Substitutions at the interface of an antibody Fv with a bacterial 2-oxoacid:acceptor oxidoreductase

The starting design is an antibody Fv that sits on a largely loop-covered face of a bacterial 2-oxoacid:acceptor oxidoreductase, of which the sequence here may be one domain. All structures and effects on binding are computational predictions, not measurements. Residues are numbered sequentially along each chain.

Target: MEKKKKAIEVEINKEFCKGCSFCVDSCPKECLIMGEEINSVGYNFPVFINQEDCTGCGACSFLCPDIAIEVYQVV

Starting design: VH: QVQLVQSGAEVKKPGASVKVSCKASGYNITYRSINWMRQAPGQGLEWMGWILQVQKSSKYADKFQGRVTFTLDTSISTAYMELSRLRSDDTAVYYCARLGRSPSDKDYWGQGTLVTVSS VL: DVVMTQSPLSLPVTLGQPASISCRSSQSLLNSGGITLLHWYLQKPGQSPQLLIYKASNRASGVPDRFSGSGSGTDFTLKISRVEAEDVGVYYCMQDLPSTRTFGQGTKLEIK

A model of the two together, with the target as the first chain:
């Protein structure tokens, strides 16, 4: 019996981000990359990718020193 | 394995355009920027800009603004750099690269494409 | 624009001796997270550039421990404790501040 896969969202408030990359480095499923664009205060911010691979572990949110990341289950 | 393979050498006349391709394998080019650099014979490396599809953005170095365009065809995992109104001082080896963005992230460079501009 | 200035531009070195290359930026390369966005590359003859040092002081995978980077803010140094024949090539520093990138002019290392 296959387990039903739940959709996970990772929301990044780019304006809170100061570009430390801890979230990218900590993701065991490589679901975050540092983008090239900058926010209004001049910092690069991460982008959520490979949503199907995300387990919803919350490491990225927990480690973010600027509280810029929210992880939640959809549906 | 991540690999970037560029199109072959080209000879162009002044005023023409050139389009260099960069085929990526081993990853999805939507999610990582492709940087373009060039190196004139006997000269140093010069950054030309980047394109990143997932953010739908690109940046061109000021020197090339208005003459260079970066595009992607994600269906064939290929990036393109087109440089127009070529001059003899555009003669160079052109590189595409996926530059590392984190401690565990490696750089990957194409092999280079020689573009010669001569009358 | 961030200007990157290397010295020396030419560096003849006796095999087995130390070498030091300087790089200066026109503005600080430290981001808000305490990360210095300065990288060192080596381009060996006939090859594409390869990363040596990232974020000022971290050796890339496979780079021998005789290579080290140091510095902060605007002044950076690459050191080779014992130059070997395979170290011949052109060394570049590169800034990686958000949105743009700039290489130094390059330092050509040769065995004399």
């Amino acid at each position: 019996m296959e387990k039903k896969k739940k959709a996970i969202e990772v929301e990044i408030n780019k304006e809170f981000c100061k570009g430390c990359s801890f979230c990218v480095d900590s993701c065991p499923k490589e679901c975050l990359i540092m983008g090239e664009e900058i926010n209004s205060v001049g910092y690069n911010f991460p982008v959520f990718i490979n949503q199907e691979d995300c387990t919803g572990c919350g490491a990225c949110s927990f480690l973010c020193p600027d509280i810029a990341i929210e992880v939640y289950q959809v549906v | 394995q991540v690999q970037l393979v560029q199109s072959g050498a080209e000879v162009k006349k002044p005023g023409a355009s050139v389009k260099v391709s960069c085929k990526a394998s081993g990853y999805n080019i939507t999610y990582r920027s492709i940087n373009w650099m060039r190196q004139a014979p006997g000269q140093g490396l010069e950054w030309m800009g980047w394109i990143l599809q997932v953010q739908k953005s690109s940046k061109y170095a000021d020197k090339f603004q208005g003459r260079v365009t970066f595009t992607l065809d994600t269906s064939i995992s290929t990036a393109y750099m087109e440089l127009s109104r070529l001059r003899s001082d555009d003669t160079a080896v052109y590189y595409c690269a996926r530059l590392g963005r984190s401690p565990s992230d490696k750089d990957y460079w194409g092999q280079g494409t020689l573009v010669t501009v001569s009358s | 624009d961030v200007v990157m200035t290397q010295s020396p531009l030419s560096l003849p070195v006796t095999l087995g001796q130390p070498a030091s290359i300087s790089c200066r930026s026109s503005q600080s390369l430290l981001n808000s997270g305490g990360i210095t966005l300065l990288h060192w590359y080596l381009q060996k003859p006939g090859q594409s550039p390869q990363l040596l040092i990232y974020k000022a002081s971290n050796r890339a995978s496979g780079v021998p421990d005789r290579f080290s980077g140091s510095g902060s803010g605007t002044d950076f140094t690459l050191k080779i404790s014992r130059v070997e024949a395979e170290d011949v090539g052109v060394y570049y520093c590169m800034q990686d501040l958000p949105s743009t990138r700039t290489f130094g002019q390059g330092t050509k290392l040769e065995i004399k």

The interface centres on target E36, which meets heavy-chain S33, W50 and L52 and forms salt bridges with R101 of both antibody chains. Heavy-chain Q55 and S57 engage neighbouring target E37, while the light chain reaches target K18, G19, Y43 and N44. Each step modifies the baseline, meaning the best design so far.

The first step combines heavy-chain Y31Q and S57P with light-chain P98I, replacing residues that touch target I49, E37 and N44, respectively. The variant underperforms in silico. The model cannot place it reliably, so no particular contact explains the decline.

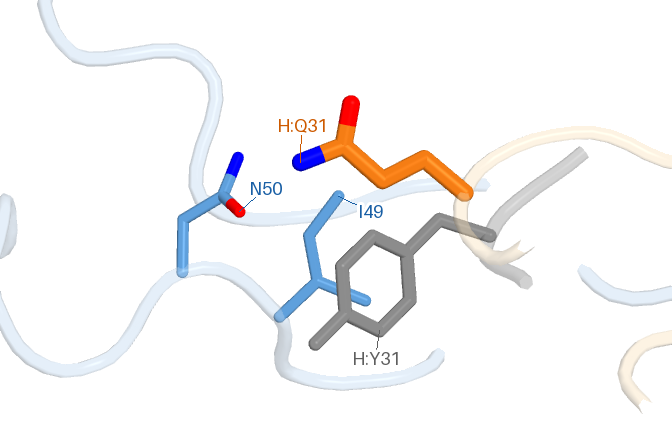
Heavy-chain Y31Q is overlaid on the earlier pose near target I49 and N50, with the old side chain gray, the new one orange and target residues blue. The close-ups each come from a single predicted structure, whose polar contacts are dashed; some don't hold up in repeat predictions, and the text doesn't count them.

Heavy-chain R32Y replaces an arginine in CDR-H1 that only grazes target I33. It scores above the baseline and is carried forward. The tyrosine lies against I33, and heavy-chain R101 gains contact with target M34. An aromatic ring probably suits this nonpolar strand residue better than a flexible, charged side chain.

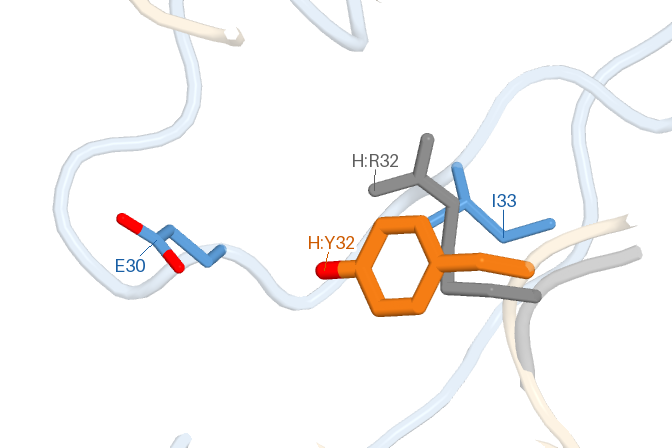
Heavy-chain R32Y is shown with target E30 and I33.

Light-chain P98T and R101H alter CDR-L3, where the proline brushes target I38 and G42 to N44 and the arginine pairs with target E36. Together they are predicted to be severely damaging. No dependable pose emerges; a shorter, mostly neutral histidine would struggle to keep the salt bridge, though the threonine may contribute too.

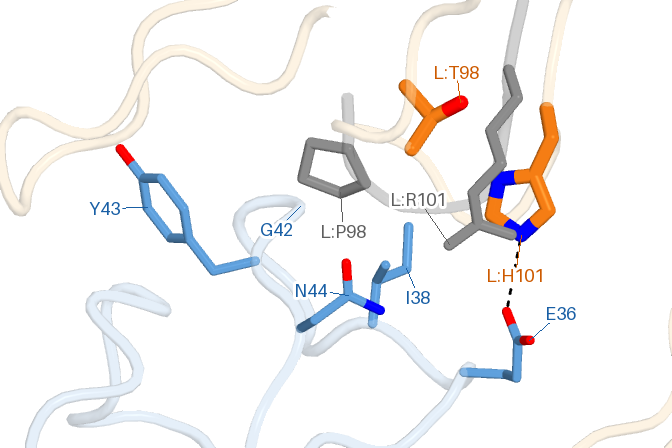
Light-chain P98T and R101H are shown with target E36, I38 and G42 to N44.

Heavy-chain Y31D puts a small acid in place of the ring resting on target I49. The substitution is predicted to be tolerated, without gain, and the tyrosine stays. Aspartate still reaches I49, suggesting that this contact needs no aromatic ring.

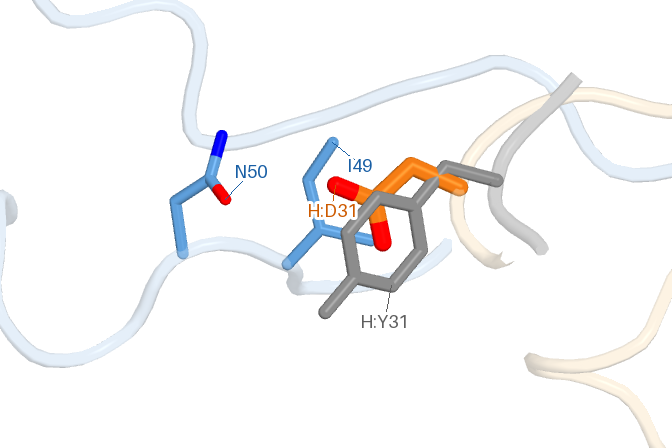
Heavy-chain Y31D is shown with target I49 and N50.

Light-chain R101G changes only the arginine that bridges to target E36. This variant is less likely to bind, by the model. Its placement is uncertain, but glycine cannot supply the positive charge, a loss that also fits the earlier histidine variant.

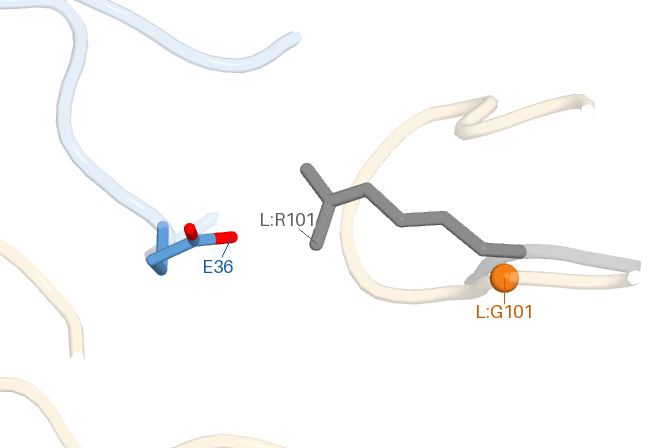
Light-chain R101G is shown with target E36.

The next step joins heavy-chain L52K and S57N with light-chain S99D. The leucine covers target G35 and E36, the heavy-chain serine hydrogen-bonds to target E37, and the light-chain serine skims target E36, I38 and N44. The combination scores far below the baseline. With no reliable pose, a buried lysine or an added acid near E36 is only a possible cause.

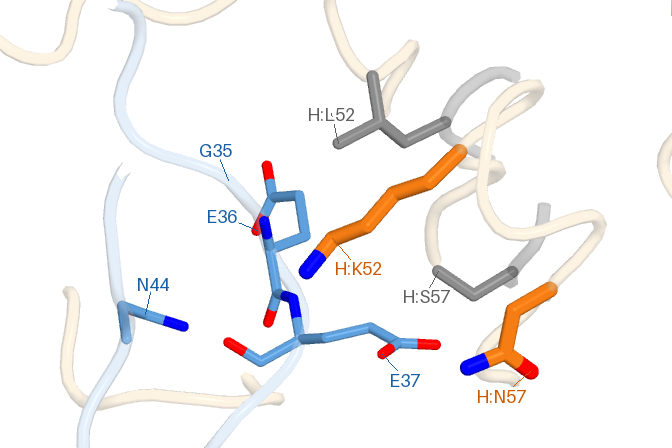
Heavy-chain L52K and S57N are overlaid on the earlier pose near target G35 to E37 and N44.

Heavy-chain S57R replaces the CDR-H2 serine that hydrogen-bonds to target E37 and rests against it. The variant is predicted to bind more weakly. Despite its complementary charge, arginine hardly meets E37, and heavy-chain R101 loses contact with target M34. The side chain may be too long for so close a partner.

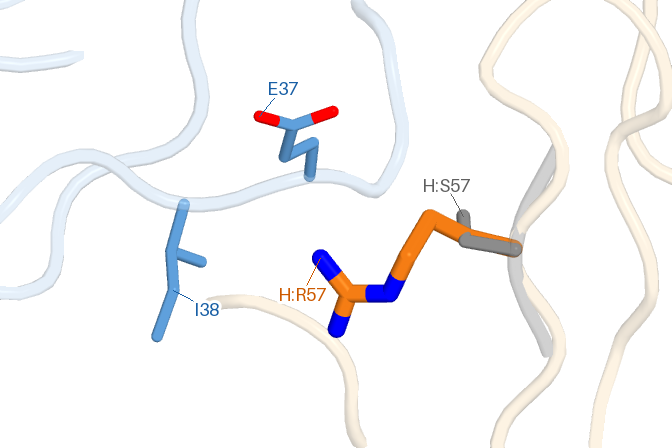
Heavy-chain S57R is shown with target E37 and I38.

Heavy-chain L52I, S57G and R101G come together. The first two positions cover target G35 to E37, while the arginine touches target M34, bonds to the G35 backbone and pairs with E36. The variant scores level with the baseline and is not adopted. Isoleucine keeps the contact with E36, but the serine's hydrogen bond and the arginine's contacts disappear, as does the contact of heavy-chain P103 with target D25. These interactions appear dispensable here, unless the substitutions offset one another.

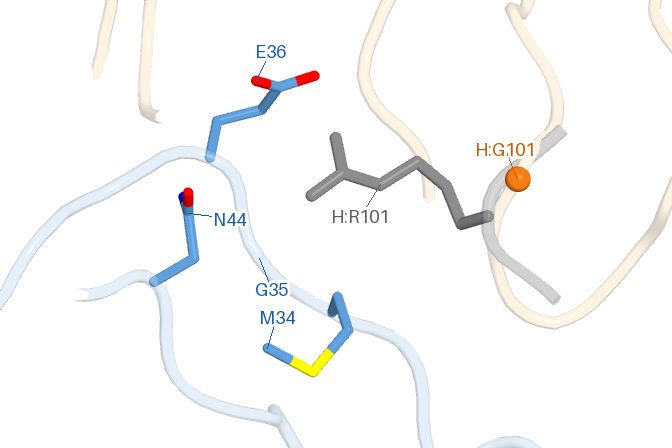
Heavy-chain R101G is shown with target M34, G35, E36 and N44.

Heavy-chain W50K and L52N replace two hydrophobic residues beside target E36, the leucine also meeting target G35. The pair underperforms badly in silico. The model settles on no clear pose, perhaps because polar side chains dismantle the surface against which the glutamate rests.

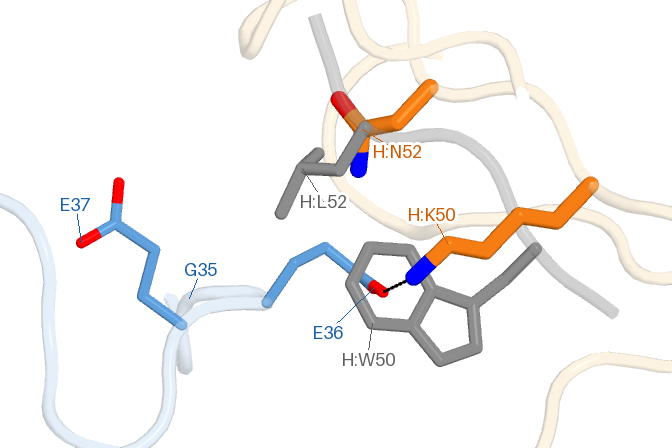
Heavy-chain W50K and L52N are shown with target G35, E36 and E37.

Heavy-chain Q55E and K56R follow. The glutamine lies against target G35, E37 and V47 and bonds to the backbone of E36 and E37, whereas the lysine has no consistent partner. The result scores below the baseline. Glutamate preserves those contacts and arginine remains unengaged, but the new negative charge sits close to target E37, making repulsion the likely cost.

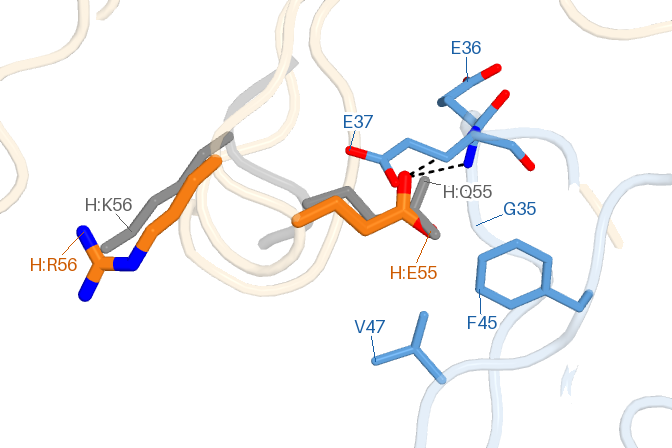
Heavy-chain Q55E and K56R are shown with target G35 to E37, F45 and V47.

Heavy-chain P103R replaces a CDR-H3 proline that leans on D25 in a target helix. It is predicted to be advantageous and enters the baseline. The arginine keeps that contact and adds hydrogen bonds to D25, one through its own backbone and one to the target's. Freeing an amide that proline lacks probably helps, as may a positive charge near the acid.

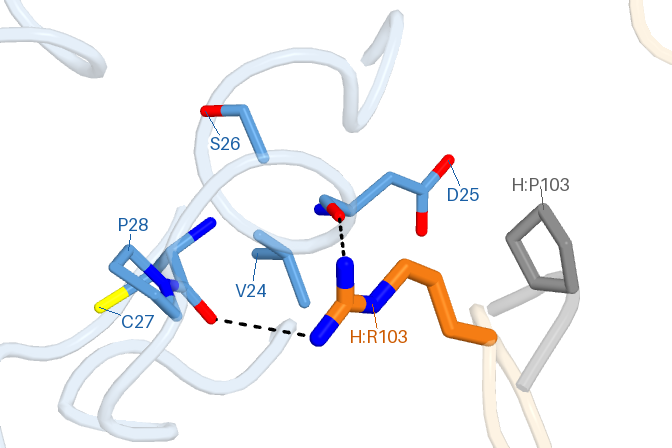
Heavy-chain P103R is shown with target V24 to P28.

Heavy-chain Y32R and R103P restore the starting residues opposite target I33 and D25, while light-chain S99G removes a serine loosely touching target E36, I38 and N44. The variant is much less likely to bind, by the model. Contact with I33 fades, D25 is released, and light-chain N31 loses its bond to the target G19 backbone. Undoing two favorable substitutions is the simplest explanation.

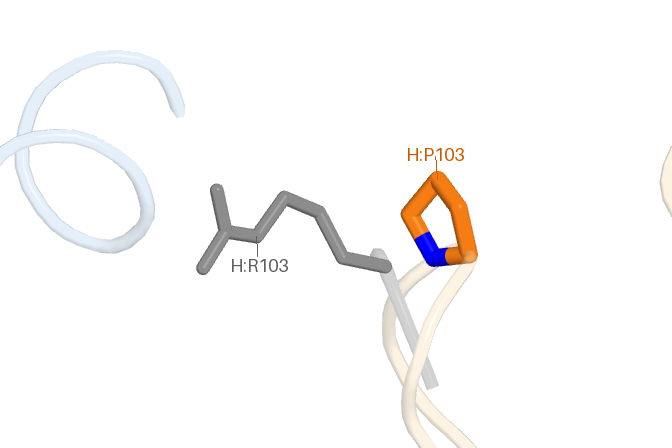
Heavy-chain R103P is shown with the old binder overlaid on the new pose and no target residue near enough to draw.

Heavy-chain K106R is next combined with light-chain I35P and P98G. The lysine has no stable target contact, the isoleucine grazes target C20, and the proline rests on target N44. This design outperforms the baseline in silico and replaces it. The arginine stays unengaged, the new proline meets target G19, and the glycine brushes target I38. Light-chain N31 and S32 trade their bonds to target G19 and K18 for contacts with target Y43, and light-chain K55 bonds to target S21. The gain may reflect a reseated light chain, but no single substitution can be credited.

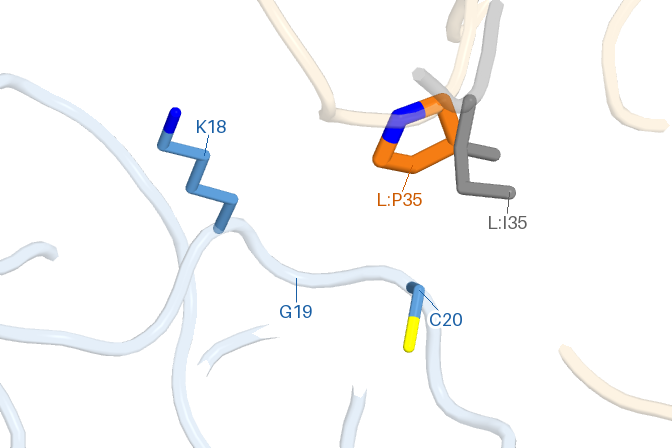
Light-chain I35P is shown near target K18, G19 and C20, with the old binder overlaid on the new pose.

Heavy-chain V54I enlarges the side chain lying against target V47. Predicted binding is essentially unchanged, so valine remains. Isoleucine makes the same contact, and its extra carbon apparently adds little.

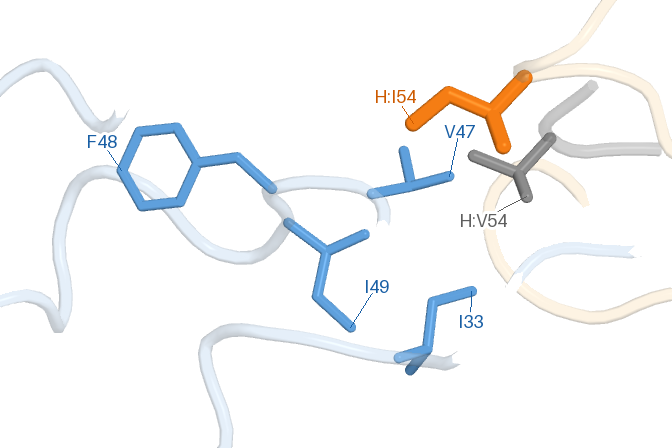
Heavy-chain V54I is shown with target I33 and V47 to I49.

Heavy-chain S57K, R101S and S102I replace, respectively, the serine bonded to target E37, the arginine engaging target G35, E36 and N44, and a serine skimming target V24 and D25. The set is predicted to be strongly damaging. No trustworthy pose is available to explain this, although lysine at heavy-chain position 57 may share arginine's problem of length.

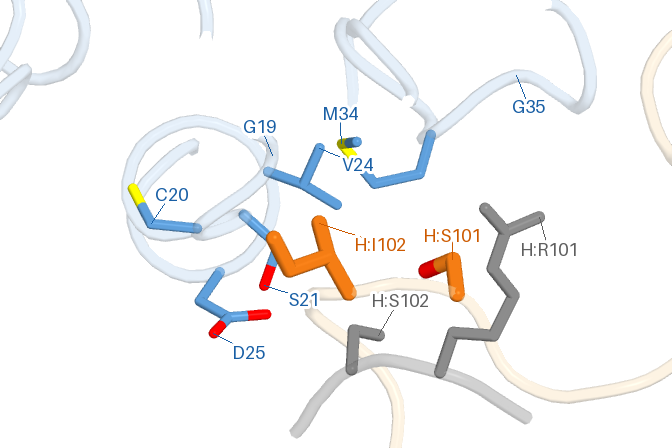
Heavy-chain S102I and R101S are overlaid on the earlier pose near target G19 to S21, V24, D25, M34 and G35.

Light-chain S99G, now alone, removes a side chain in faint contact with target E36 and I38. It is predicted to be tolerated but no better, and the serine is kept. The faint contacts persist, and heavy-chain R101 touches target M34 again. This suggests that the heavy-chain reversions drove the earlier loss, although the baseline has since changed.

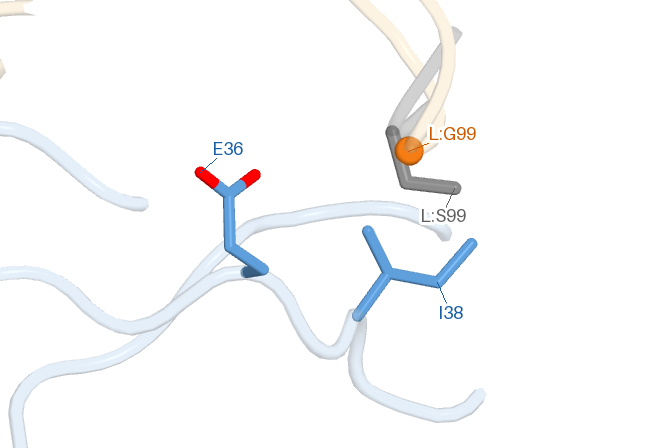
Light-chain S99G is shown with target E36 and I38.

Heavy-chain Y31M and R103S change the ring on target I49 and the arginine whose backbone bonds to target D25. Weaker binding is predicted. Methionine still meets I49 and serine hydrogen-bonds to D25, but light-chain P35 parts from target G19. Losing the positive charge near D25 may matter, though the two substitutions are not separated.

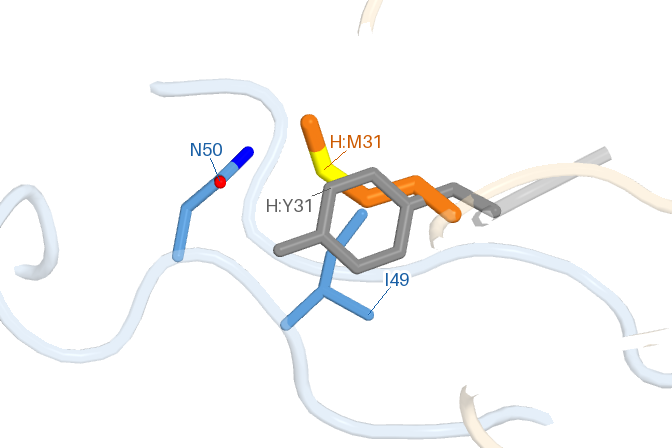
Heavy-chain Y31M is shown with target I49 and N50.

Light-chain S32G and P35I alter CDR-L1, where the serine's backbone bonds to target Y43 and the proline sits on target G19. The pair scores above the baseline and is retained. Light-chain G32 and G33 make backbone-to-backbone hydrogen bonds with target K18, the restored isoleucine settles on target C20, and light-chain N31 recovers its bond to G19. Heavy-chain S102 also meets target V24. Adding glycine and removing proline plausibly let the loop follow the target backbone more closely.

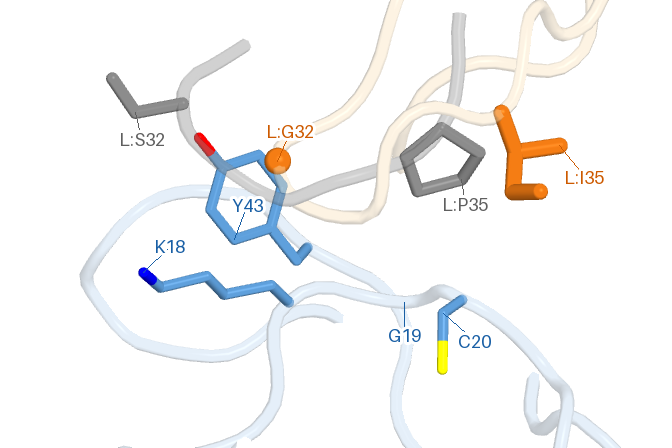
Light-chain P35I and S32G are shown with target K18, G19, C20 and Y43.

This design is the best overall, scoring far above the start with a confidently modelled interface. It carries heavy-chain R32Y, P103R and K106R and light-chain S32G and P98G.

Final design: VH: QVQLVQSGAEVKKPGASVKVSCKASGYNITYYSINWMRQAPGQGLEWMGWILQVQKSSKYADKFQGRVTFTLDTSISTAYMELSRLRSDDTAVYYCARLGRSRSDRDYWGQGTLVTVSS VL: DVVMTQSPLSLPVTLGQPASISCRSSQSLLNGGGITLLHWYLQKPGQSPQLLIYKASNRASGVPDRFSGSGSGTDFTLKISRVEAEDVGVYYCMQDLGSTRTFGQGTKLEIK

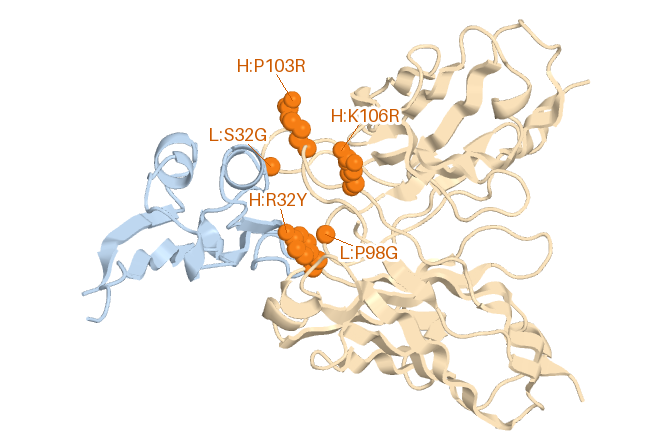
The final complex shows the target in pale blue and the binder in pale orange, with side chains that differ from the start as orange spheres.

Against this target, the predictions favor a binder built around the acidic E36 and E37. Light-chain R101 supplies the countercharge to E36, heavy-chain S33 a hydrogen bond, and heavy-chain W50 and L52 a hydrophobic surround, although those two are only changed in combinations. Beside E37, the model prefers neutral glutamine at heavy-chain 55 and a small residue at heavy-chain 57. Around this core it favors tyrosine at heavy-chain 32 against target I33, arginine at heavy-chain 103 by target D25, and a light-chain loop with G32 and I35 running along target K18 to C20. Heavy-chain 31 and 54 and light-chain 99 allow some variation. The changes to avoid are removing the charge of light-chain R101, making heavy-chain 50 and 52 polar, and placing an acid or a long basic side chain against target E37.